Interviewer: What is the target, and where does the binder sit on it?

Designer: It is a cupin 2 conserved barrel domain-containing protein from Chloroflexota. The binder, an antibody Fv, covers a patch of strands and loops with a helix at its edge. The site offers aromatic side chains, exposed backbone and several charged residues.

Interviewer: The target sequence is: MAIRELPVAITHWQGSQHPSLSTIMGIMKNEGLRPYMWSTLPNHRYGIRTHNYDKTLFVIDGTLEIHLPDSNKIVHLRSGDRITIPASVRHMTVVGATGAKCVEASIQRTRRRQ

The starting Fv is: VH: QVQLQESGPGLVKPSETLSLTCTVSGFSISYYDLHWVRQAPGKGLEWLGVINGAGSAAYNTPFTSRLTISVDTSKNQFSLKLSSVTAADTAVYYCARSDYSQGLHWGQGTLVTVSS VL: EIVLTQSPDFQSVTPKEKVTITCRASQSVYLALHWYQQKPDQSPKLLIKHADELASGIPSRFSGSGSGTDFTLTINSLEAEDAATYYCQQSLTYPRTFGQGTKLEIK

Predicted complex (target, then binder):
Amino acid sequence: MAIRELPVAITHWQGSQHPSLSTIMGIMKNEGLRPYMWSTLPNHRYGIRTHNYDKTLFVIDGTLEIHLPDSNKIVHLRSGDRITIPASVRHMTVVGATGAKCVEASIQRTRRRQ
Amino acid sequence: QVQLQESGPGLVKPSETLSLTCTVSGFSISYYDLHWVRQAPGKGLEWLGVINGAGSAAYNTPFTSRLTISVDTSKNQFSLKLSSVTAADTAVYYCARSDYSQGLHWGQGTLVTVSS
Amino acid sequence: EIVLTQSPDFQSVTPKEKVTITCRASQSVYLALHWYQQKPDQSPKLLIKHADELASGIPSRFSGSGSGTDFTLTINSLEAEDAATYYCQQSLTYPRTFGQGTKLEIK
């Protein structure tokens, strides 16, 4: 296939105004998630990592790049954008030149047992 | 095993510069936020500042004129310099790291006494 | 800057009892609130992250709750080894700030 199933899901903010932190926290709480906020200084580079859970993240302010080495893609996120990164997908996060403020939550996969 | 270890002189004279180094093992400091926190004897915790692997730093307001935090990624070390010290700067100094989870993971701490 | 106020400052407690420590933030920190335990002559240890998530290796008698401005650390069935000073800390903004601490002693 031209793309082997996109390894991440991306939603771009459609509103004309930057979303507030409380709006984003509300969205994620209404989905049954336990969101937490983090902020970081400019240009930080989080090393390549994976998770044993699905991770979903909104950018509140600033910018992020999500580098996906296994698919050779870079996802650019700005205020209001959301990404969901499935378990085991390798990714590296690079924080933009003005820093970033983000809201993140884990999504527990239900594992079937025989 | 992740470890953070503070080192430096345990005694510093008033008006001089307090210098400490945090040496880490088990992780690369390039990928974490790196903090200094202190605790005066019998008192609470006081956050001093943070630096990342790119050299971006932030300092607690009372320290902006006296405090410098620096990072040396090739040595996997970061450091603190606090100028013009007084007896009020006597404390246990801790280095710590944080990542996405934002919780602090602390070093062992080192006591620095400011005395003539 | 966000000020964190803990209550009580000090509590003398009996083993096996339930202990509750509170932390109030001067403005909403959402879930960006963490709890640390510091035993005498030791560095602080992360107990609870994001208001209610137990850190790795922490006994289940510890729990956290709250969001926004009001947070609680609970120790269900206190043990003698839990005698320590407890601190809350916010990670919403810089500067990072700590509560003033709550010292627990065993009766």

How should we read the residue names and the outcomes?

Designer: HC and LC mark the binder's heavy and light chains, and residues without a prefix are the target's. Numbering is sequential along each chain, with no antibody scheme. Every structure and binding outcome here is computed, not measured. Each variant is compared with the parent, the best design up to that point.

Interviewer: What does HC G53R, in CDR-H2, do?

Designer: It comes out far behind in the prediction. The glycine only grazes H44, and with arginine the complex cannot be modelled reliably, so there are no new contacts to interpret. The loop may need glycine's small size or backbone freedom.

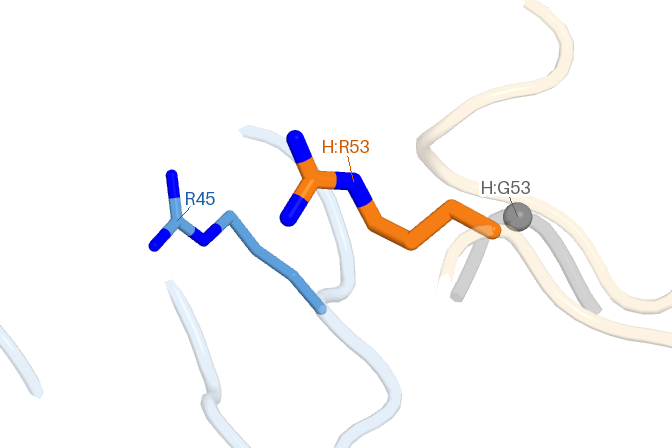
HC G53R is shown near target R45, with the old residue in gray, the new side chain in orange and the target in blue. Here and below, any dashes link polar atoms that lie close in one sampled model; the text goes by what most predictions agree on, which may be fewer bonds.

Interviewer: And HC Y32S/N52R, spanning CDR-H1 and CDR-H2?

Designer: Predicted binding is far weaker. In the parent, HC Y32 brushes H44, while HC N52 rests against H44 and hydrogen-bonds to the P42 backbone. The variant's placement is uncertain. Arginine may fit poorly where the short amide sits, but either change could be responsible.

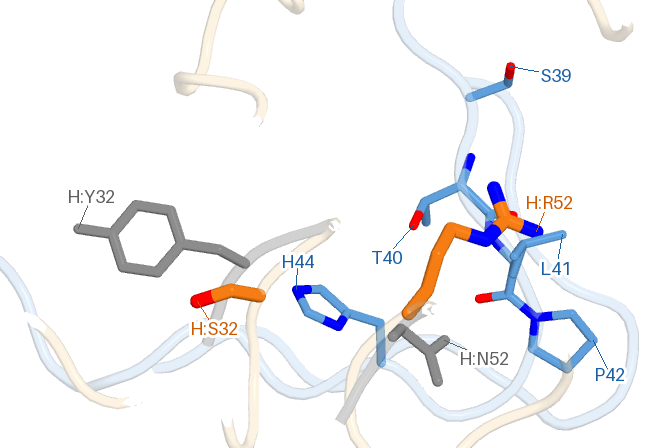
HC Y32S/N52R is laid onto the parent's pose beside target S39, T40, L41, P42 and H44.

Interviewer: How does LC A32N, in CDR-L1, fare?

Designer: It comes out far ahead in the prediction and becomes the parent. Alanine hardly reaches M37, whereas asparagine lies against it and hydrogen-bonds to its backbone. A short amide suits an exposed strand, whose backbone groups need polar partners. Elsewhere, HC A58 meets L41, HC D99 forms a salt bridge with R49, and HC S101 replaces HC Q102 against W38. The new bond plausibly helps seat the whole Fv.

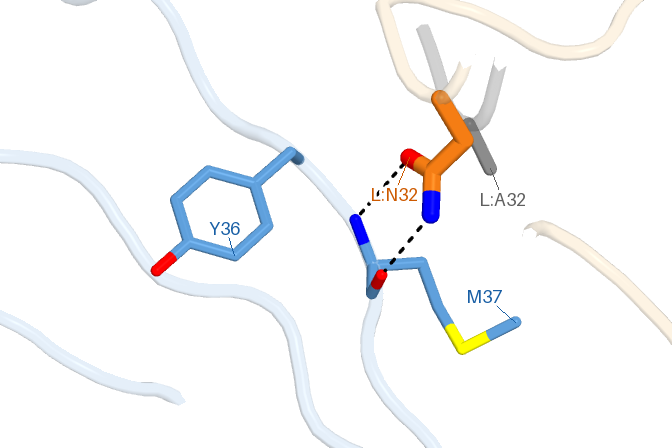
LC A32N is shown with target Y36 and M37.

Interviewer: What about HC S101M, in CDR-H3?

Designer: That variant scores below the parent. Serine sits against W38 and can hydrogen-bond to the S39 backbone. Methionine does neither, only skimming Y36, and HC A58 loses L41. A long side chain without a hydroxyl seems poorly matched to this spot.

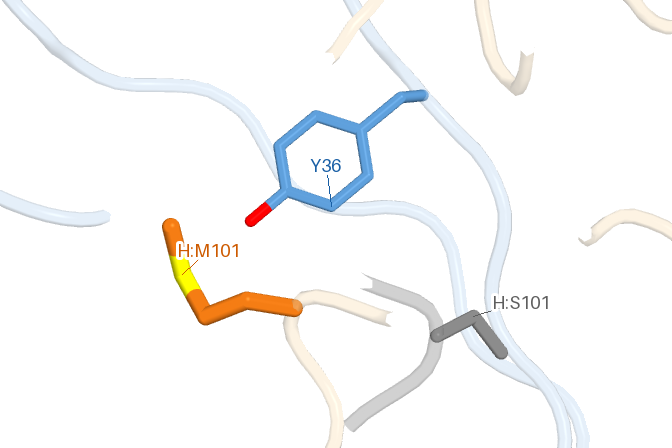
HC S101M is shown near target Y36, with the parent laid onto the variant's pose.

Interviewer: What happens with HC S56D/Y100I, in CDR-H2 and CDR-H3?

Designer: It is expected to be a much weaker binder. HC S56 contacts L41 and bonds to the P42 backbone, while aspartate merely leans on P42. HC Y100 lies against W38, Y46 and R49, and isoleucine keeps the aromatic partners but trades R49 for T93. New hydrogen bonds from CDR-H1 to H44 and Y46 do not compensate. The cost cannot be assigned to either change alone.

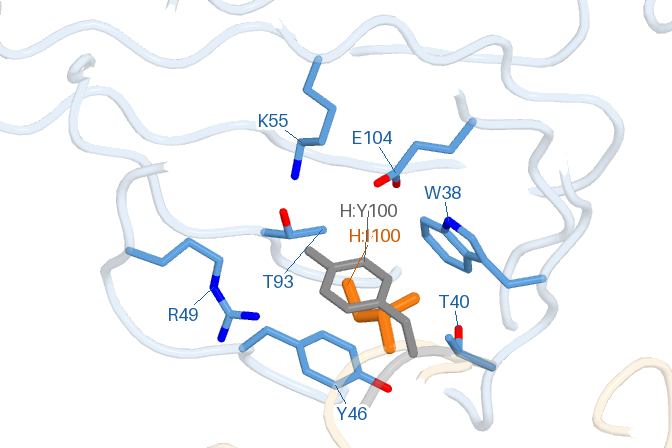
HC Y100I is shown among target W38, Y46, R49, T93 and their neighbours.

Interviewer: How does HC G53L compare?

Designer: It scores far below the parent. Leucine, like glycine, scarcely meets H44. The backbone hydrogen bond to H44 shifts from HC Y31 to HC Y32, HC D33 picks up Y46, and HC A58 leaves L41. Since arginine also does badly here, I infer that a large residue disturbs the loop, whatever its charge.

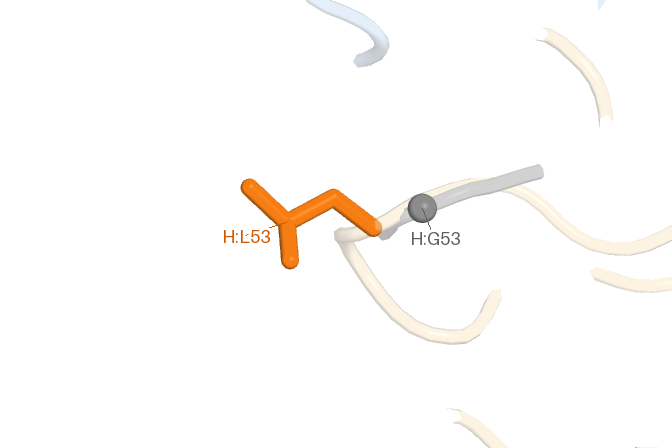
HC G53L is shown with no target residue close enough to be drawn.

Interviewer: And HC Y100W/LC L31W, with a tryptophan in each chain?

Designer: Predicted binding is much weaker. HC W100 keeps W38 and Y46 but contacts E104 in place of R49. In CDR-L1, LC L31 rests on R34, and tryptophan extends that to K29 and P35. HC A58 again loses L41. The extra bulk may shift the Fv, though the contacts do not clearly explain so large a drop.

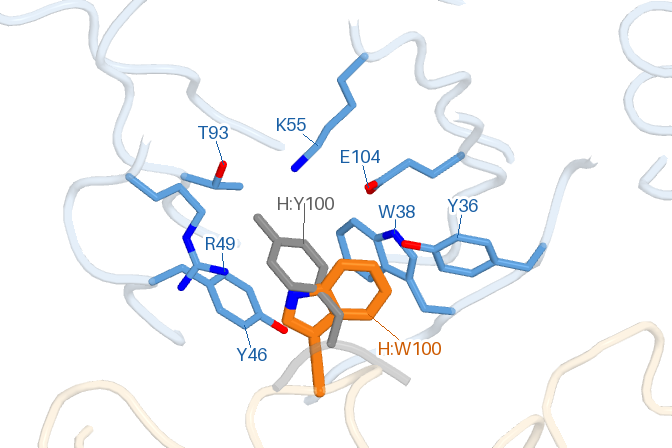
HC Y100W is shown among target W38, Y46, R49, E104 and their neighbours.

Interviewer: What comes of HC D33S/A58L, in CDR-H1 and CDR-H2?

Designer: This pair scores above the parent, and both changes carry forward. HC D33 lightly touches T40, H44 and Y46, and serine stays near T40 and H44. HC L58 contacts L41 as alanine does, but offers more hydrophobic surface. Meanwhile, LC Y94 leaves L41, and HC Q102 takes over W38 from HC S101. The gain could come from covering L41 better, removing a carboxylate with no charged partner on the target, or both.

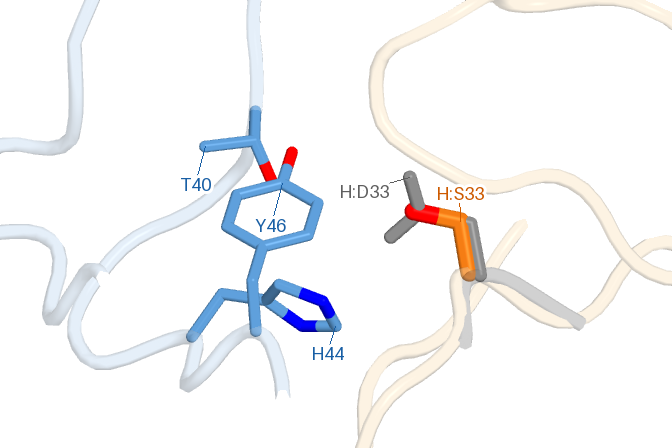
HC D33S is shown with target T40, H44 and Y46.

Interviewer: What about LC H50M/Y94G, in CDR-L2 and CDR-L3?

Designer: The prediction is about level, so the parent stays. Methionine preserves histidine's contact with Y36, though the backbone hydrogen bond to R34 goes. LC Y94 only grazes S39, so glycine gives up little. LC N32 loses its packing against M37, while HC S101 regains W38 and the S39 backbone. These shifts may cancel out.

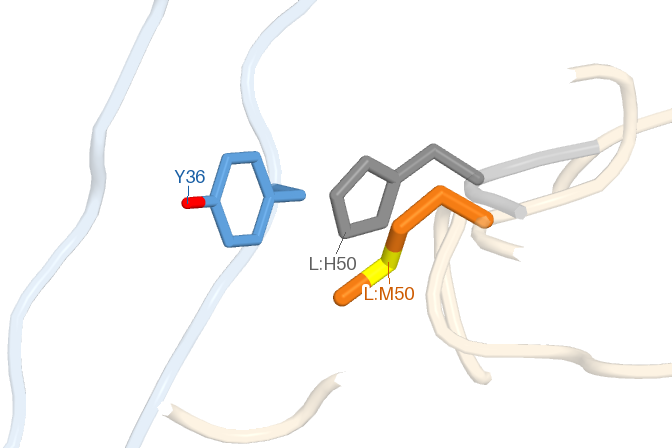
LC H50M is shown beside target Y36.

Interviewer: How does HC N52Y do?

Designer: It scores about the same and is not kept. Asparagine's bond to the P42 backbone gives way to one from tyrosine to the S39 backbone, and the ring lies against T40, L41 and H44. However, HC S56 also loses its bond to P42. There is room for a large residue, but the exchange appears even.

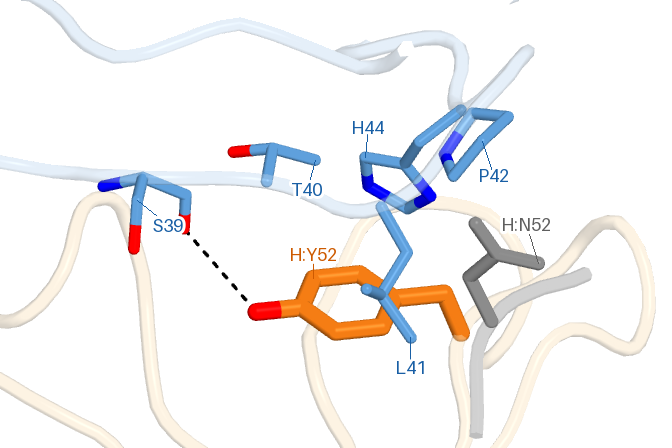
HC N52Y is shown with target S39, T40, L41, P42 and H44.

Interviewer: And HC S56F/S101I, which makes two serines hydrophobic?

Designer: It comes out behind in the prediction. Phenylalanine covers L41 and P42 but cannot supply serine's hydrogen bond to the P42 backbone. HC S101 only brushes Y36 in this parent, and isoleucine finds no lasting contact. Losing either hydroxyl could matter, as the earlier methionine suggests for HC S101.

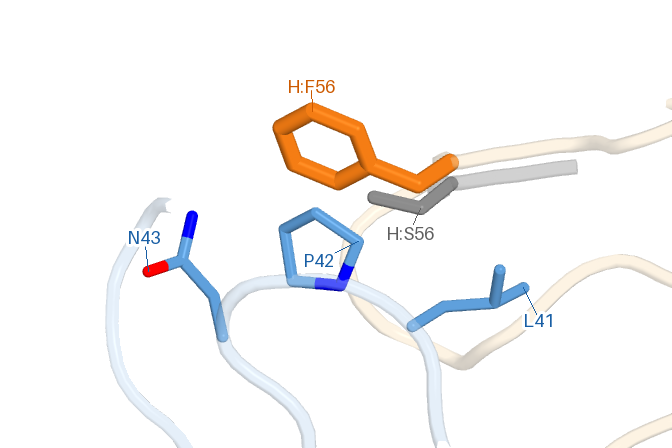
HC S56F is shown with target L41, P42 and N43.

Interviewer: What does LC L92S do in CDR-L3?

Designer: Predicted binding is weaker. Leucine presses against M37, a natural hydrophobic pairing, while serine hardly reaches M37 or S39. HC Q102 gains a hydrogen bond to the M37 backbone, but that apparently does not replace the lost nonpolar cover.

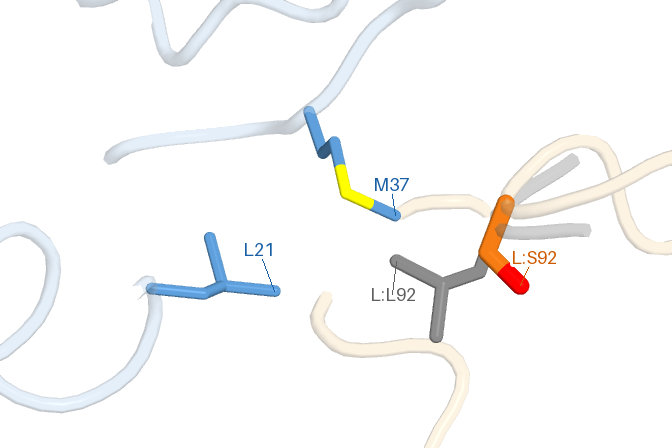
LC L92S is shown with target L21 and M37.

Interviewer: What about HC Y31R, in CDR-H1?

Designer: It is expected to be a weaker binder. Tyrosine spreads across R45, Y46 and G47. Arginine keeps G47 and the backbone hydrogen bond to H44 but loses the rest, and the salt bridge from HC D99 to R49 disappears. A flat, neutral ring probably suits this stretch better than a positive charge near R45.

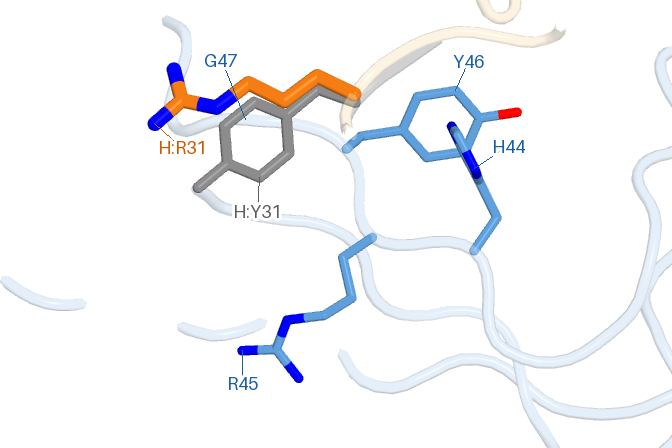
HC Y31R is shown with target H44, R45, Y46 and G47.

Interviewer: How does HC Y100K fare?

Designer: Predicted binding is stronger, and this becomes the parent. Tyrosine here contacts W38, Y46, R49 and E104. Lysine's hydrocarbon stem still lies against W38 and Y46, while its amine forms a salt bridge with E104. That pairing seems to outweigh the nearby positive charges of R49 and K55. In addition, HC S101 returns to W38, and HC Q102 leaves it to hydrogen-bond with Y36.

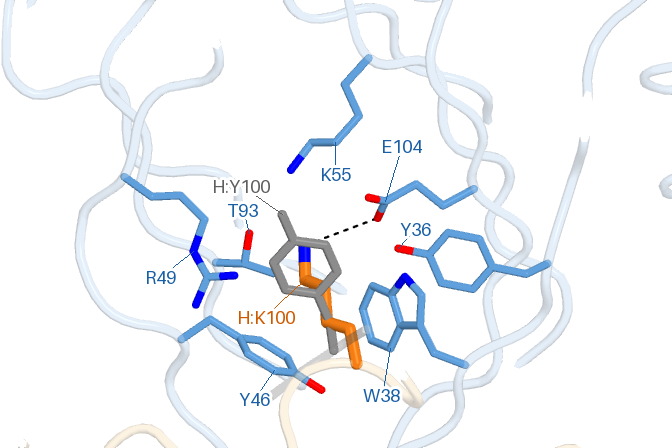
HC Y100K is shown among target W38, Y46, R49, K55, E104 and their neighbours.

Interviewer: And HC S30D/K100I, in CDR-H1 and CDR-H3?

Designer: The pair scores below the parent. Aspartate, like HC S30, only skirts H44 and R45. Isoleucine retains W38 and Y46 but cannot pair with E104, and the bond from HC Q102 to Y36 goes too. The missing salt bridge is a likely cause, although the aspartate may contribute.

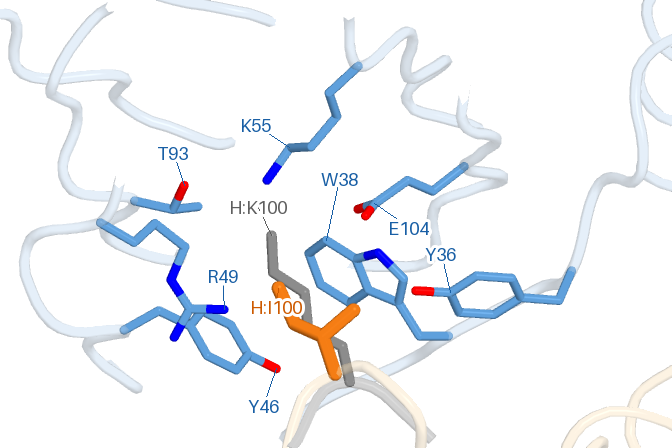
HC K100I is shown among target Y36, W38, Y46, E104 and their neighbours.

Interviewer: What happens with HC N52T?

Designer: Predicted binding is essentially unchanged, and the parent stays. Threonine gives up the bond to the P42 backbone, keeps H44 and adds L41. HC Y31 shifts from R45 to Y46, and HC S101 bonds to the M37 backbone. As with tyrosine, other contacts seem able to stand in for asparagine's hydrogen bond.

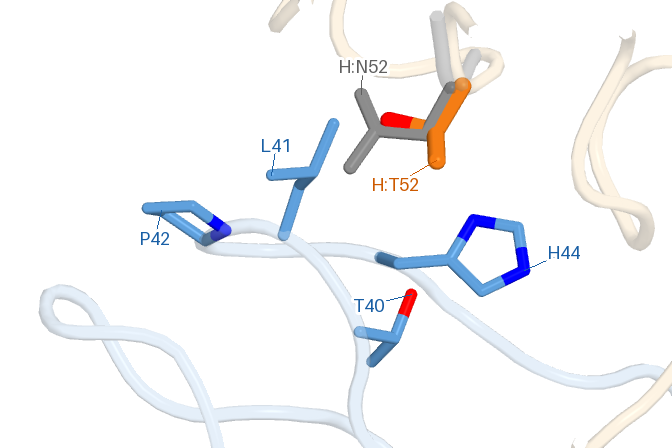
HC N52T is shown with target T40, L41, P42 and H44.

Interviewer: What about LC T93E, in CDR-L3?

Designer: It comes out about even in the prediction and is not carried forward. Neither threonine nor glutamate holds a contact with the target, which probably explains why the added charge matters so little.

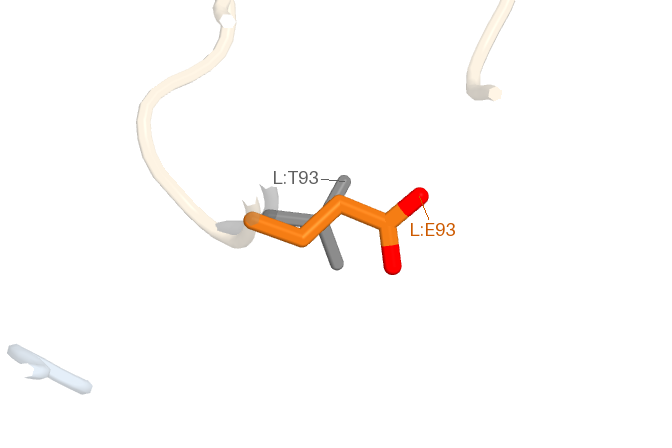
LC T93E is shown with no target residue near enough to be drawn.

Interviewer: Which design is best overall?

Designer: The one carrying HC D33S/A58L/Y100K and LC A32N, which is expected to be a far stronger binder than the start and has a confidently modelled interface. Its sequence is: VH: QVQLQESGPGLVKPSETLSLTCTVSGFSISYYSLHWVRQAPGKGLEWLGVINGAGSALYNTPFTSRLTISVDTSKNQFSLKLSSVTAADTAVYYCARSDKSQGLHWGQGTLVTVSS VL: EIVLTQSPDFQSVTPKEKVTITCRASQSVYLNLHWYQQKPDQSPKLLIKHADELASGIPSRFSGSGSGTDFTLTINSLEAEDAATYYCQQSLTYPRTFGQGTKLEIK

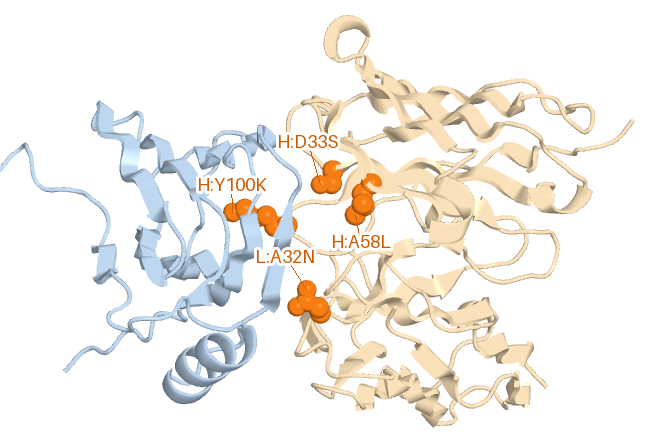
The whole final complex is shown with the target in pale blue, the binder in pale orange and the side chains that differ from the start as orange spheres.

Interviewer: So what does this target want from a binder?

Designer: The predictions favor short polar side chains facing its exposed backbone, with hydrophobic cover alongside. The clearest case is M37, where LC N32 supplies the hydrogen bond and LC L92 the cover. They also favor the ring of HC Y31 near R45 and G47, and HC K100 reaching past W38 and Y46 to E104. HC L58 against L41 and the small, neutral HC S33 are supported only as a pair. The models also place HC D99 and LC D52 in salt bridges with R49 and R34, and LC Y30 against the helix at L21 and M25, though no variant changes them.

The predictions disfavor large replacements for HC G53, arginine at HC Y31, serine at LC L92 and bulky hydrophobic residues at HC S101. Keeping HC S56 for the P42 backbone looks prudent, although that evidence comes from paired changes. HC N52 tolerates tyrosine or threonine without gain. Overall, the modelled site rewards side chains that match its local chemistry more than those that simply add bulk.